# Side-chain replacements in an antibody against a lipoyl-binding domain-containing protein

The target was a lipoyl-binding domain-containing protein from Bacillaceae.

Target sequence: MMEYEVFPKRWGNGQIITSPVKGSVVCIRVETGGKVLEQELIVMIREERGNVKQILTGTNGIVDKVSVKVGDKVVRGDVLLFIKEVL

Starting antibody Fv, with heavy and light chains each numbered sequentially: VH: QVQLVQSGAEVKKPGSSVKVSCKASGGILSRLAISWVRQAPGQGLEWMGWILPIIGKTNYAQKFQGRVIITADESSNTAYMELNSLKSEDTAVYYCAKVHLDISELTGPATITPMDIWGQGTMVTVSS VL: DIVLTQTPLSLPVSLGDQASISCRSSQSLLNSDGNNLLHWYLQKPGQSPKLLIYKASNRASGVPDRFSGSGSGTDFTLKISRVEAEDLGVYFCSQSLGDFTFTFGAGTKLELK

Computed backbone of the complex, before any changes:
């Protein structure tokens, strides 16, 4: 899990967004190069039991990389995207 | 579940280099964080560095800075660790391991937690 | 620069015994989220290390409940309630608090007396 303890320096000016659950990607609301705001919904993942988890950003920034597409299967801890923080 | 499959044992001469591979079988490398750890015979574990393949970002232990190069190749789904200017004290088993990236909440940035999946290890012997 | 000190370095046991292994850190491993970033691994002879306990007290998937971890800050303990033959090997504590760095304790060898 990328993190850092809530300390912003672990990734320089960016954040790694990971899947909190095992499931399938059902919605991606962002694209590489797109601007995002803190608490914006970025990805939705359907668990095997049918529940849908909503993944929000933890920061303002620009989406630098996206490693998944709709329909992909993921497990807990998989990297979904990287957000480069602005300011 | 992903498995990390490493390249085979190597025997090297002092002064040469070794490049160990770590293939992410049953997973996608760009969704992982990969760490490298070594263990000299009869000794403990020593962290060398790690890579975040999605962006190619690396972080190396100070001891290995300048001698180690960790890379990732998305097309082959394989991470690599290259150690240059080998000495006899570099004789060790080299492991790759998946670092678990976890969010305590359902939102926000990942945190780095333990290495939860380890490769089988690659013995590198440096002798004249 | 976080140093982990494990005691004992060797722990001879009989099968069925309780075992207790200590890990002491030179700095607090409690992060701002309230998590202790201290982890335990078991390395059986001839095998790769395997994660046992993460964040001081959480058992990894598939780890039997005879393993328990406790402690906070600088002092941590791994306990095995009833040692089985498959538990023999070297136990390492590890920390992940430092800026994207990891360190390991020297290891504790759990062996039959």
């Amino acid at each position: 899990m990328m993190e850092y303890e809530v300390f912003p320096k672990r990734w320089g000016n960016g954040q790694i967004i990971t899947s909190p659950v095992k499931g399938s990607v059902v919605c991606i609301r962002v694209e590489t190069g797109g601007k995002v705001l803190e608490q914006e919904l970025i990805v939705m993942i359907r668990e095997e039991r049918g529940n849908v988890k909503q993944i929000l950003t933890g920061t303002n920034g620009i989406v630098d990389k996206v490693s998944v597409k709709v329909g992909d299967k993921v497990v807990r801890g998989d990297v979904l995207l990287f957000i480069k923080e602005v300011l | 579940q992903v498995q990390l499959v490493q390249s085979g044992a190597e025997v090297k001469k002092p002064g040469s280099s070794v490049k160990v591979s770590c293939k992410a079988s049953g997973g996608i490398l760009s969704r992982l964080a990969i760490s490298w750890v070594r263990q000299a015979p009869g000794q403990g574990l020593e962290w060398m560095g790690w890579i975040l393949p999605i962006i190619g970002k690396t972080n190396y232990a100070q001891k290995f800075q300048g001698r180690v190069i960790i890379t990732a190749d998305e097309s082959s789904n394989t991470a690599y660790m290259e150690l240059n200017s080998l000495k006899s004290e570099d004789t060790a088993v080299y492991y790759c391991a998946k670092v678990h990236l976890d969010i305590s909440e359902l939102t926000g940035p990942a945190t780095i937690t333990p290495m939860d999946i380890w490769g089988q290890g690659t013995m590198v012997t440096v002798s004249s | 620069d976080i140093v982990l000190t494990q005691t004992p370095l060797s722990l001879p046991v009989s099968l069925g015994d309780q075992a207790s292994i200590s890990c002491r850190s030179s700095q607090s491993l409690l992060n701002s989220d309230g998590n202790n970033l201290l982890h335990w691994y078991l390395q059986k002879p001839g095998q790769s290390p395997k994660l046992l306990i993460y964040k001081a007290s959480n058992r990894a998937s598939g780890v039997p409940d005879r393993f328990s971890g406790s402690g906070s800050g600088t002092d941590f303990t791994l306990k095995i309630s009833r040692v089985e033959a498959e538990d023999l090997g070297v136990y390492f504590c590890s920390q992940s608090l430092g800026d994207f760095t990891f360190t390991f304790g020297a290891g504790t060898k759990l062996e039959l007396k």

All structures and binding outcomes described here were predicted by computation, and none was measured.

Step 1. Heavy V99N replaced a CDR-H3 valine that had no persistent contact with the target. The variant was predicted to be less able to bind than the starting design, which remained the running best. Asn99 could not be placed reliably against the target. The contacts did not explain the loss, although a nonpolar residue may have helped to support the base of the loop.

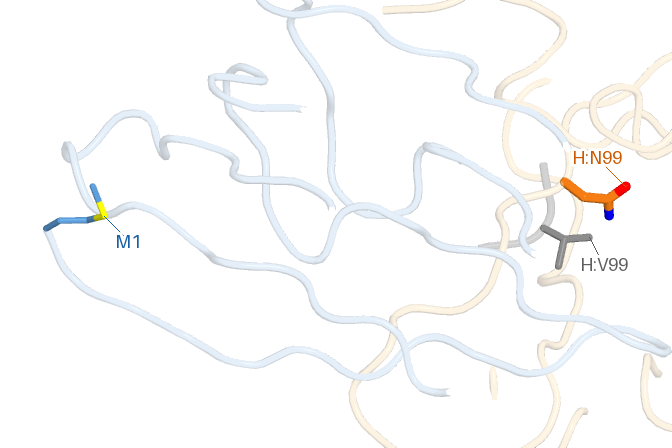
Heavy V99N and target Met1, with the old side chain in gray, the new one in orange and the target in blue. Throughout, dashed lines are the polar contacts of just the one model drawn; the text counts only contacts that most of the models share.

Step 2. Heavy I54L altered a CDR-H2 isoleucine that lay against target Lys65, Val79 and Leu81. With this replacement, the target was expected to find the antibody a much tighter partner, and the variant became the running best. The antibody shifted so that Leu54 met target Lys65, Ser67 and Leu81. Heavy Leu52 gained contact with target Val79 and Phe82, and heavy Leu101 with target Ile16. Moving the side-chain branch one carbon outward probably let the loop settle more closely onto this largely nonpolar patch.

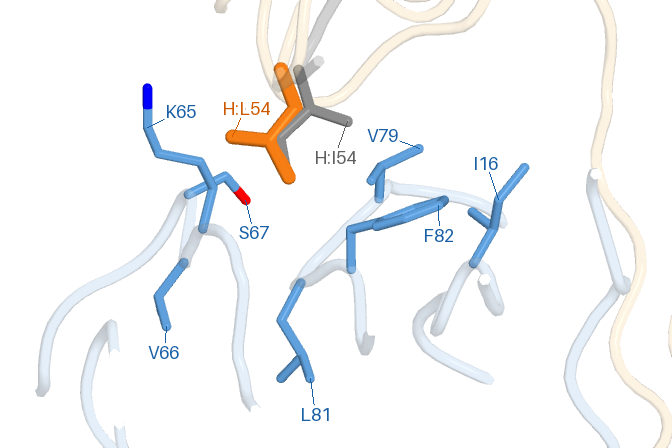
Heavy I54L among target Lys65, Ser67, Val79, Leu81 and Phe82.

Step 3. Heavy S104Y enlarged a CDR-H3 serine that only grazed target Phe7. When it was introduced, predicted binding held about steady, and it was not kept. Tyr104 rested on target Val6 and Pro20 and hydrogen-bonded to the backbone of Thr18. Heavy Leu54 gained target Val79, while light Phe100 lost target Ile16. The added contacts may have been offset by such adjustments elsewhere.

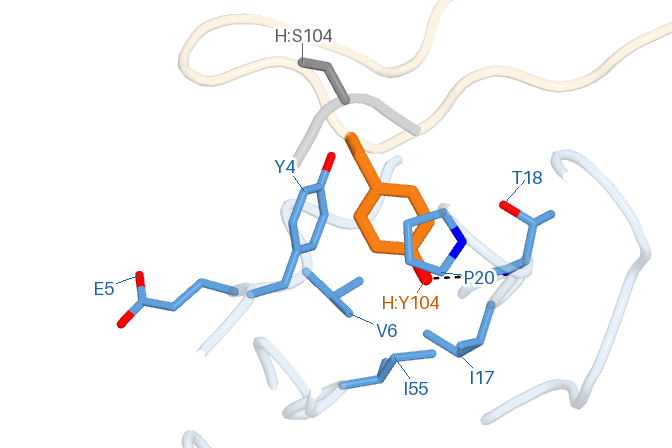
Heavy S104Y near target Val6, Thr18 and Pro20.

Step 4. Heavy S30T added a methyl group to a CDR-H1 serine in marginal contact with target Ser67 and Val79. The modelled interaction roughly matched that of the running best, which was retained. Thr30 stayed just as peripheral. Heavy Arg31 lost its hydrogen bond to the target Ser67 backbone, and heavy His100 left target Arg76, suggesting that neither contact was essential in this design.

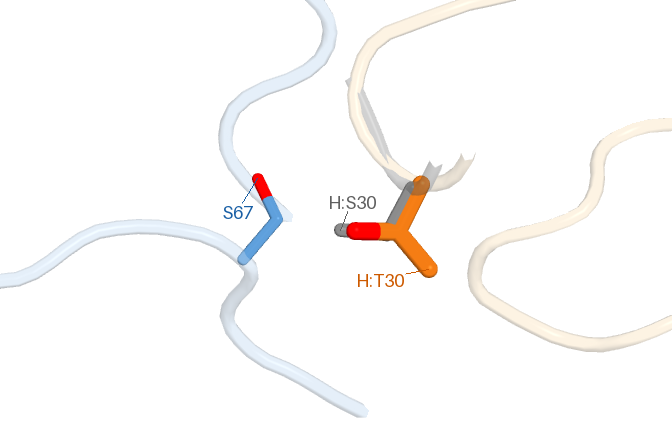
Heavy S30T beside target Ser67.

Step 5. Heavy L54G removed the side chain that sat against target Lys65, Ser67 and Leu81. According to the model, this probably impaired recognition severely, and leucine was retained. No dependable arrangement of the complex emerged. Glycine offers no side chain to bury and makes a backbone more flexible, so both the packing and the shape of CDR-H2 may have suffered.

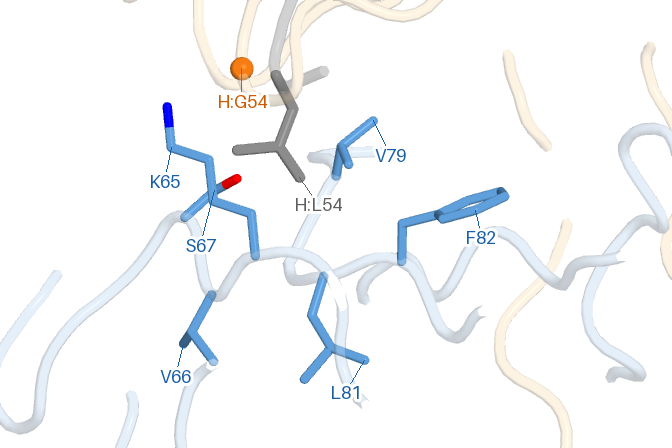
Heavy L54G facing target Lys65, Ser67, Val79 and Leu81.

Step 6. Heavy L54E+H100Y changed the same leucine along with the CDR-H3 histidine that lay on target Arg76. The variant was predicted to be far less able to bind and was discarded. Its position on the target was uncertain. Burying a carboxylate near target Leu81 could have been costly despite the neighbouring Lys65, but its effect could not be separated from that of the tyrosine.

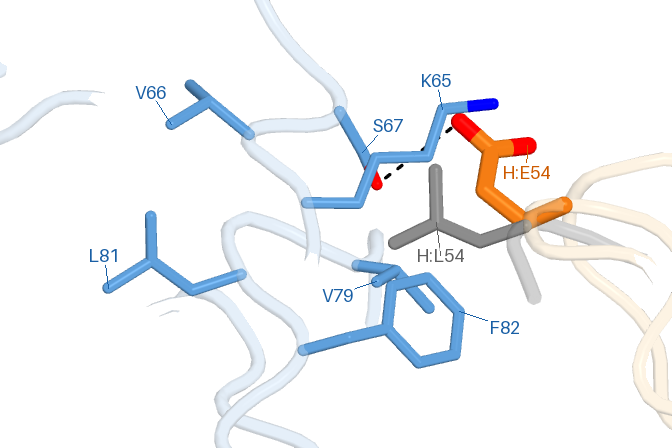
Heavy L54E near target Lys65, Val79, Leu81 and Phe82.

Step 7. Heavy I55H replaced a CDR-H2 isoleucine in contact with target Lys65 and Phe82. The antibody was expected to become a looser partner, so the running best stood. His55 still touched target Phe82 and formed a hydrogen bond with Asp64, but no longer reached Lys65. The ring may have fitted this site less well, with the new bond failing to compensate.

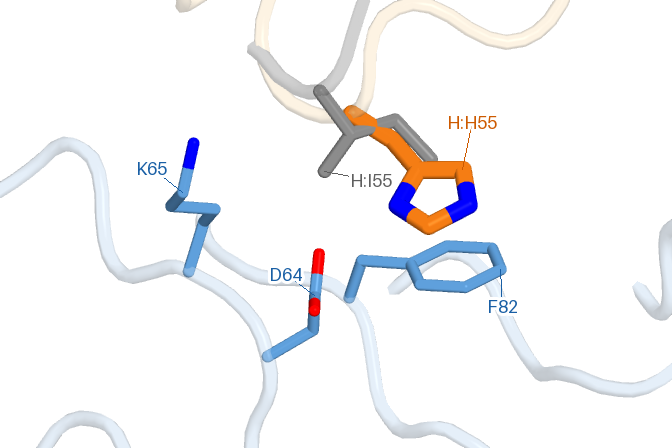
Heavy I55H with target Asp64, Lys65 and Phe82.

Step 8. Heavy L101T+D102I changed adjacent CDR-H3 residues. Leu101 had covered target Ile16 and Thr18, with a backbone hydrogen bond to the latter, and Asp102 had formed a salt bridge with target Arg76. Predicted binding declined sharply, and the pair was dropped. Thr101 only brushed target Thr18 and Gly77, and Ile102 made no lasting contact. The loss of nonpolar packing and of the charge pair could each have contributed.

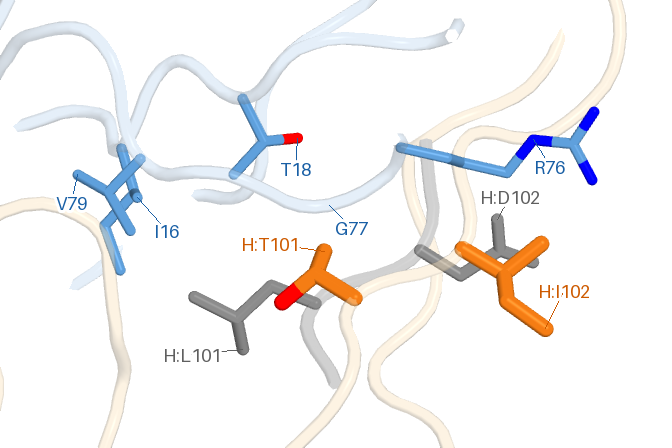
Heavy L101T+D102I near target Ile16, Thr18, Arg76 and Gly77.

Step 9. Heavy I55N+P109S replaced the isoleucine on target Lys65 and Phe82 and a CDR-H3 proline on target Phe7. The computed interaction was about as strong as that of the running best, and neither change was adopted. Asn55 hydrogen-bonded to target Asp64, while Ser109 scarcely reached Phe7. Heavy Arg31 gained a salt bridge to target Asp78 but lost its Ser67 backbone bond and Val68 contact. Heavy Lys57 gained target Phe82, and heavy His100 lost target Arg76. These exchanges apparently balanced, so a polar residue at position 55 was tolerable in this combination.

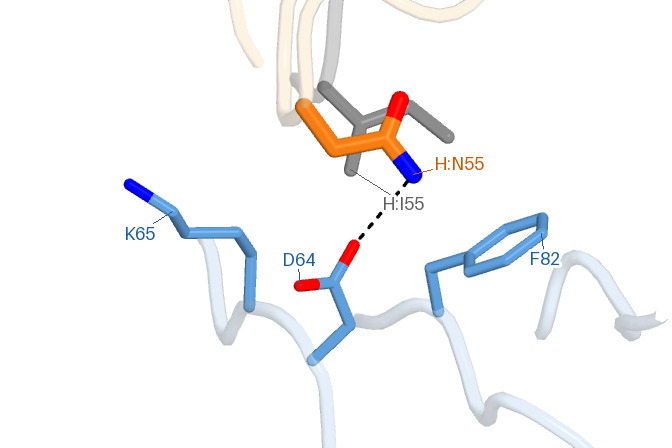
Heavy I55N with target Asp64, Lys65 and Phe82.

Step 10. Heavy K57I replaced a CDR-H2 lysine that lay along target Trp11. The model indicated that this probably impaired recognition, and lysine was kept. Ile57 touched target Phe82 instead of Trp11, and light Phe100 lost target Ile16. A long, flexible lysine can lay its methylene groups across an indole ring and bring its charge near the ring face, which a short, branched residue presumably could not reproduce.

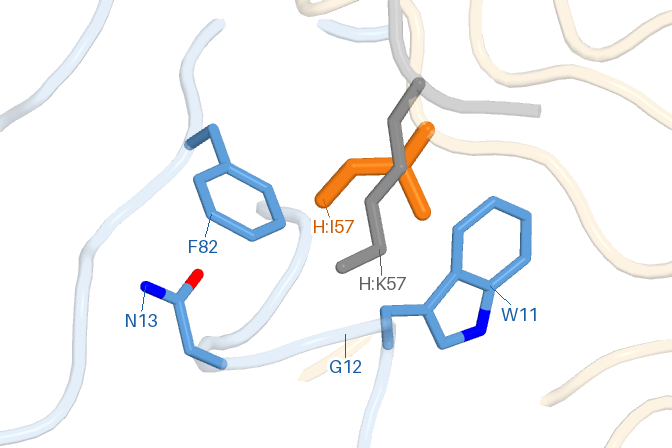
Heavy K57I near target Trp11 and Phe82.

Step 11. Heavy R31Y+I103A altered CDR-H1 and CDR-H3 together. Arg31 had touched target Val68, Asp72 and Asp78, formed a salt bridge with Asp72, and hydrogen-bonded to the backbones of Ser67, Lys73 and Val79. Ile103 had rested on target Val6 and Thr18, with a backbone hydrogen bond to Arg76. The variant was predicted to be better able to bind and became the running best. Tyr31 lay against target Ser67, Val68 and Asp78, hydrogen-bonded to Asp72 and preserved the backbone bond with Val79. Ala103 only skimmed target Phe7, Thr18 and Pro20. The ring may have filled its site well, or alanine may have eased crowding; neither was tested alone.

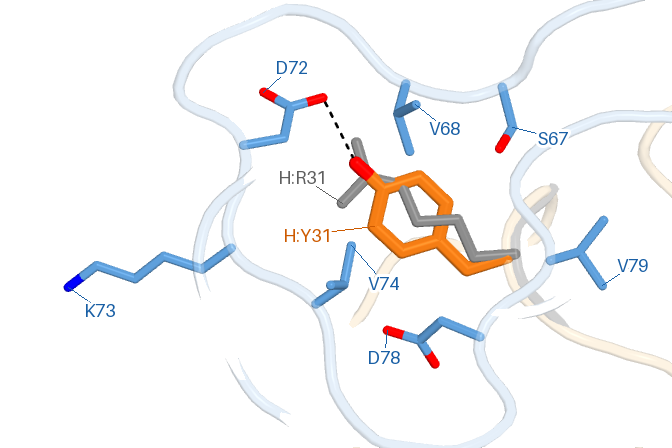
Heavy R31Y among target Ser67, Val68, Asp72, Asp78 and Val79.

Step 12. Heavy K57F+E105F replaced the lysine on target Trp11 and a CDR-H3 glutamate that lightly touched target Phe7. The antibody was expected to be a far looser partner, and the pair was rejected. The prediction did not settle on a bound geometry. The result was consistent with a preference for lysine at position 57, although exchanging a probably exposed glutamate for a hydrophobic ring could also have been responsible.

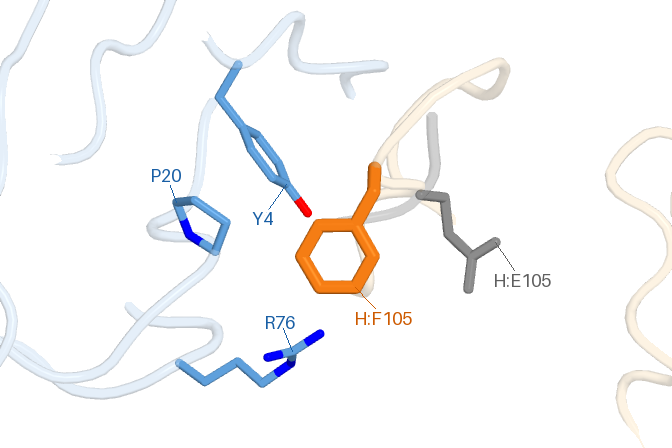
Heavy E105F near target Tyr4, Pro20 and Arg76, with the variant laid onto the earlier design's pose.

Step 13. Heavy D102E lengthened the acidic residue paired with target Arg76. When it was introduced, predicted binding improved, and the variant became the running best. Glu102 formed the same salt bridge, so the contacts alone did not account for the gain. The extra methylene may have allowed the charges to meet with less strain on the loop.

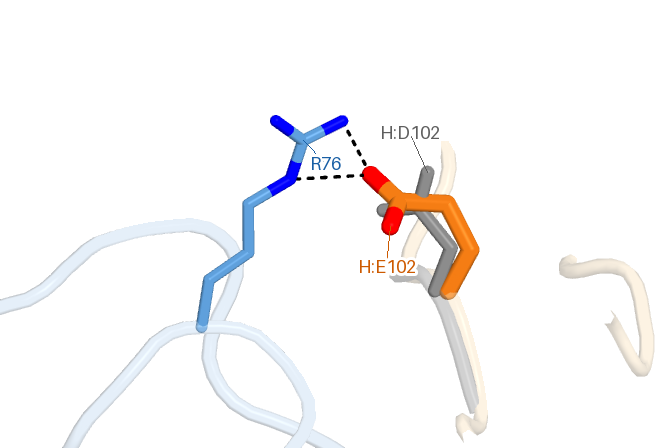
Heavy D102E opposite target Arg76.

Step 14. Heavy S30T+P109V changed two residues with only glancing contacts, Ser30 with target Ser67 and Val79, and Pro109 with target Phe7 and Pro8. The modelled interaction was much weaker than that of the running best, which was retained. The antibody moved on the target, with Val109 meeting Gln15 and Thr30 making no stable contact. Heavy Ile51 gained target Tyr4, and heavy Leu54 gained target Val79 and a backbone hydrogen bond to Ser67. However, heavy Tyr31 lost target Ser67 and Val68, and heavy Leu52 lost target Phe82. Disruption of this packing was a plausible cause, but could not be assigned to either replacement.

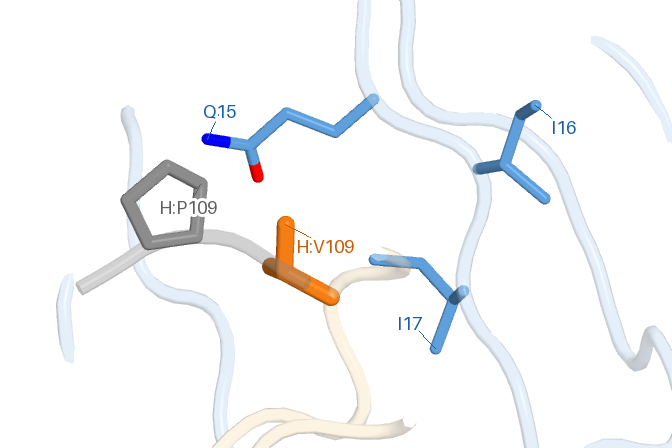
Heavy P109V near target Gln15, Ile16 and Ile17, with the old binder laid onto the new pose.

Step 15. Heavy K57V+N59W replaced the lysine on target Trp11 and a CDR-H2 asparagine at the edge of the same ring. By the model's account, recognition was probably greatly impaired, and both original residues stayed. No trustworthy placement of the antibody was obtained. Valine may have been too short to cover target Trp11, and the bulky heavy Trp59 may have crowded it.

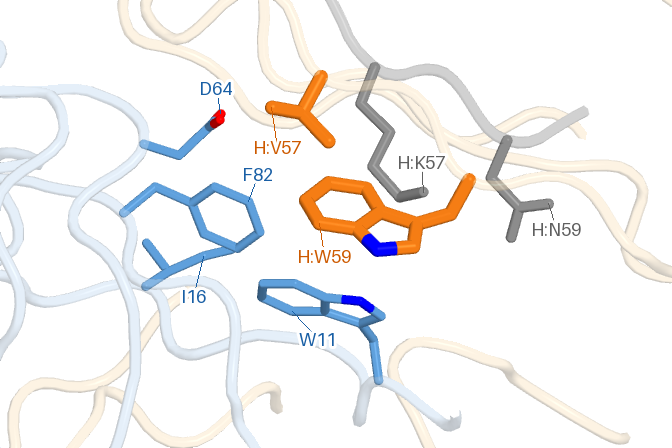
Heavy K57V+N59W near target Trp11, Ile16, Asp64 and Phe82.

Step 16. Heavy H100F+P109V replaced the histidine on target Arg76 and the proline that grazed target Phe7 and Pro8. The variant was predicted to be better able to bind and became the running best. Heavy Phe100 lay against target Arg76 and Gly77, and Val109 against target Gln15. Heavy Glu105 gained a salt bridge and a backbone hydrogen bond with target Lys53, and the heavy Leu106 backbone bonded to that of target Leu56. The phenyl ring probably suited the arginine, and removing proline may have let CDR-H3 resettle. Since P109V had also appeared in step 14, any benefit from it seemed to depend on context.

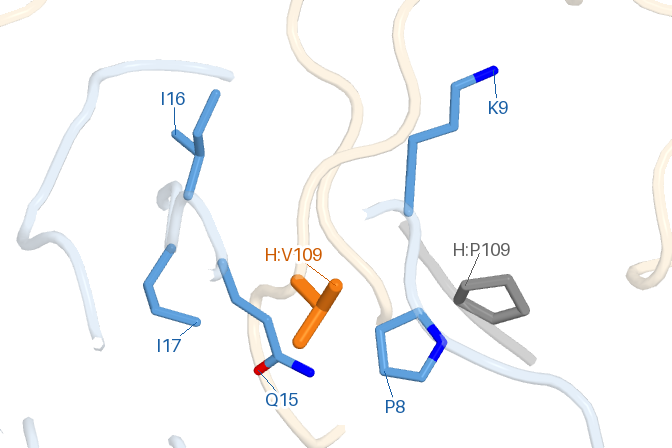
Heavy P109V near target Pro8, Lys9, Gln15 and Ile16, with the old binder laid onto the new pose.

Step 17. Heavy Y31D+T58E introduced two acidic residues. Tyr31 had contacted target Ser67, Val68 and Asp78 and hydrogen-bonded to Asp72 and the Val79 backbone, whereas Thr58 had only brushed target Trp11. The antibody was expected to be a much looser partner, and the pair was not kept. The complex could not be modelled with confidence. Asp31 would have removed the ring and placed negative charge near target Asp72 and Asp78, a likely penalty, although Glu58 may have contributed.

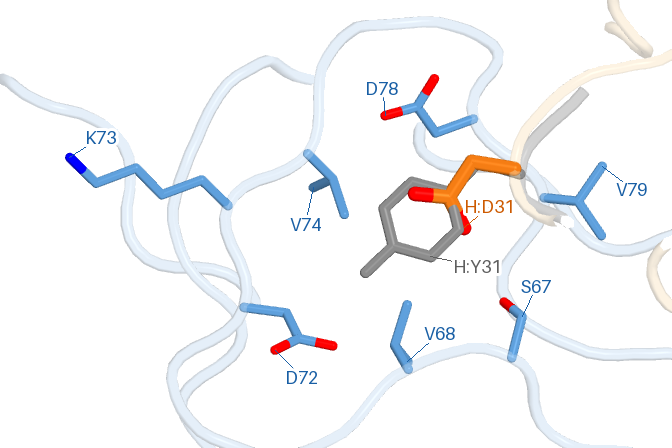
Heavy Y31D near target Val68, Asp72 and Asp78, with the variant laid onto the earlier design's pose.

The best design overall was that of step 16, carrying heavy R31Y+I54L+H100F+D102E+I103A+P109V. Its interface was modelled with confidence, and its predicted binding was far better than that of the starting design.

Final sequence: VH: QVQLVQSGAEVKKPGSSVKVSCKASGGILSYLAISWVRQAPGQGLEWMGWILPLIGKTNYAQKFQGRVIITADESSNTAYMELNSLKSEDTAVYYCAKVFLEASELTGVATITPMDIWGQGTMVTVSS VL: DIVLTQTPLSLPVSLGDQASISCRSSQSLLNSDGNNLLHWYLQKPGQSPKLLIYKASNRASGVPDRFSGSGSGTDFTLKISRVEAEDLGVYFCSQSLGDFTFTFGAGTKLELK

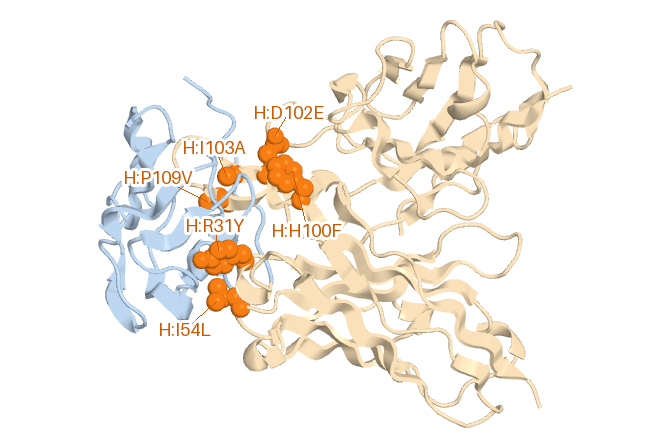
The final complex, with the target in pale blue, the antibody in pale orange and the side chains that differ from the start as orange spheres.

Against this target, the predictions favored a nonpolar CDR-H2 surface over target Lys65, Leu81 and Phe82, formed by heavy Leu52, Ile55 and especially Leu54, the largest gain from a single replacement. Target Trp11 was enclosed by heavy Trp50, Leu52 and Lys57 and light Phe100, and every variant lacking that lysine fared worse. Beside target Asp72 and Asp78, heavy position 31 suited a large hydrogen-bonding side chain, with tyrosine in the best design.

In CDR-H3, the predictions favored leucine at heavy position 101 over target Ile16 and Thr18, and phenylalanine at 100 and glutamate at 102 near target Arg76, although the Glu102 salt bridge was not evident in the final model. Heavy Glu105 paired with target Lys53, while the backbones of heavy Leu106, Gly108 and Ala110 bonded to those of target Leu56, Thr18 and Ile16, respectively. Heavy Ala103 and Val109 were supported only in combination with other replacements. The predictions argued against asparagine at heavy 99, glycine at 54, histidine at 55 and hydrophobic residues at 57. On the evidence of paired replacements only, they also disfavored acids at heavy 31 or 54 and the joint loss of the leucine at 101 and the acid at 102.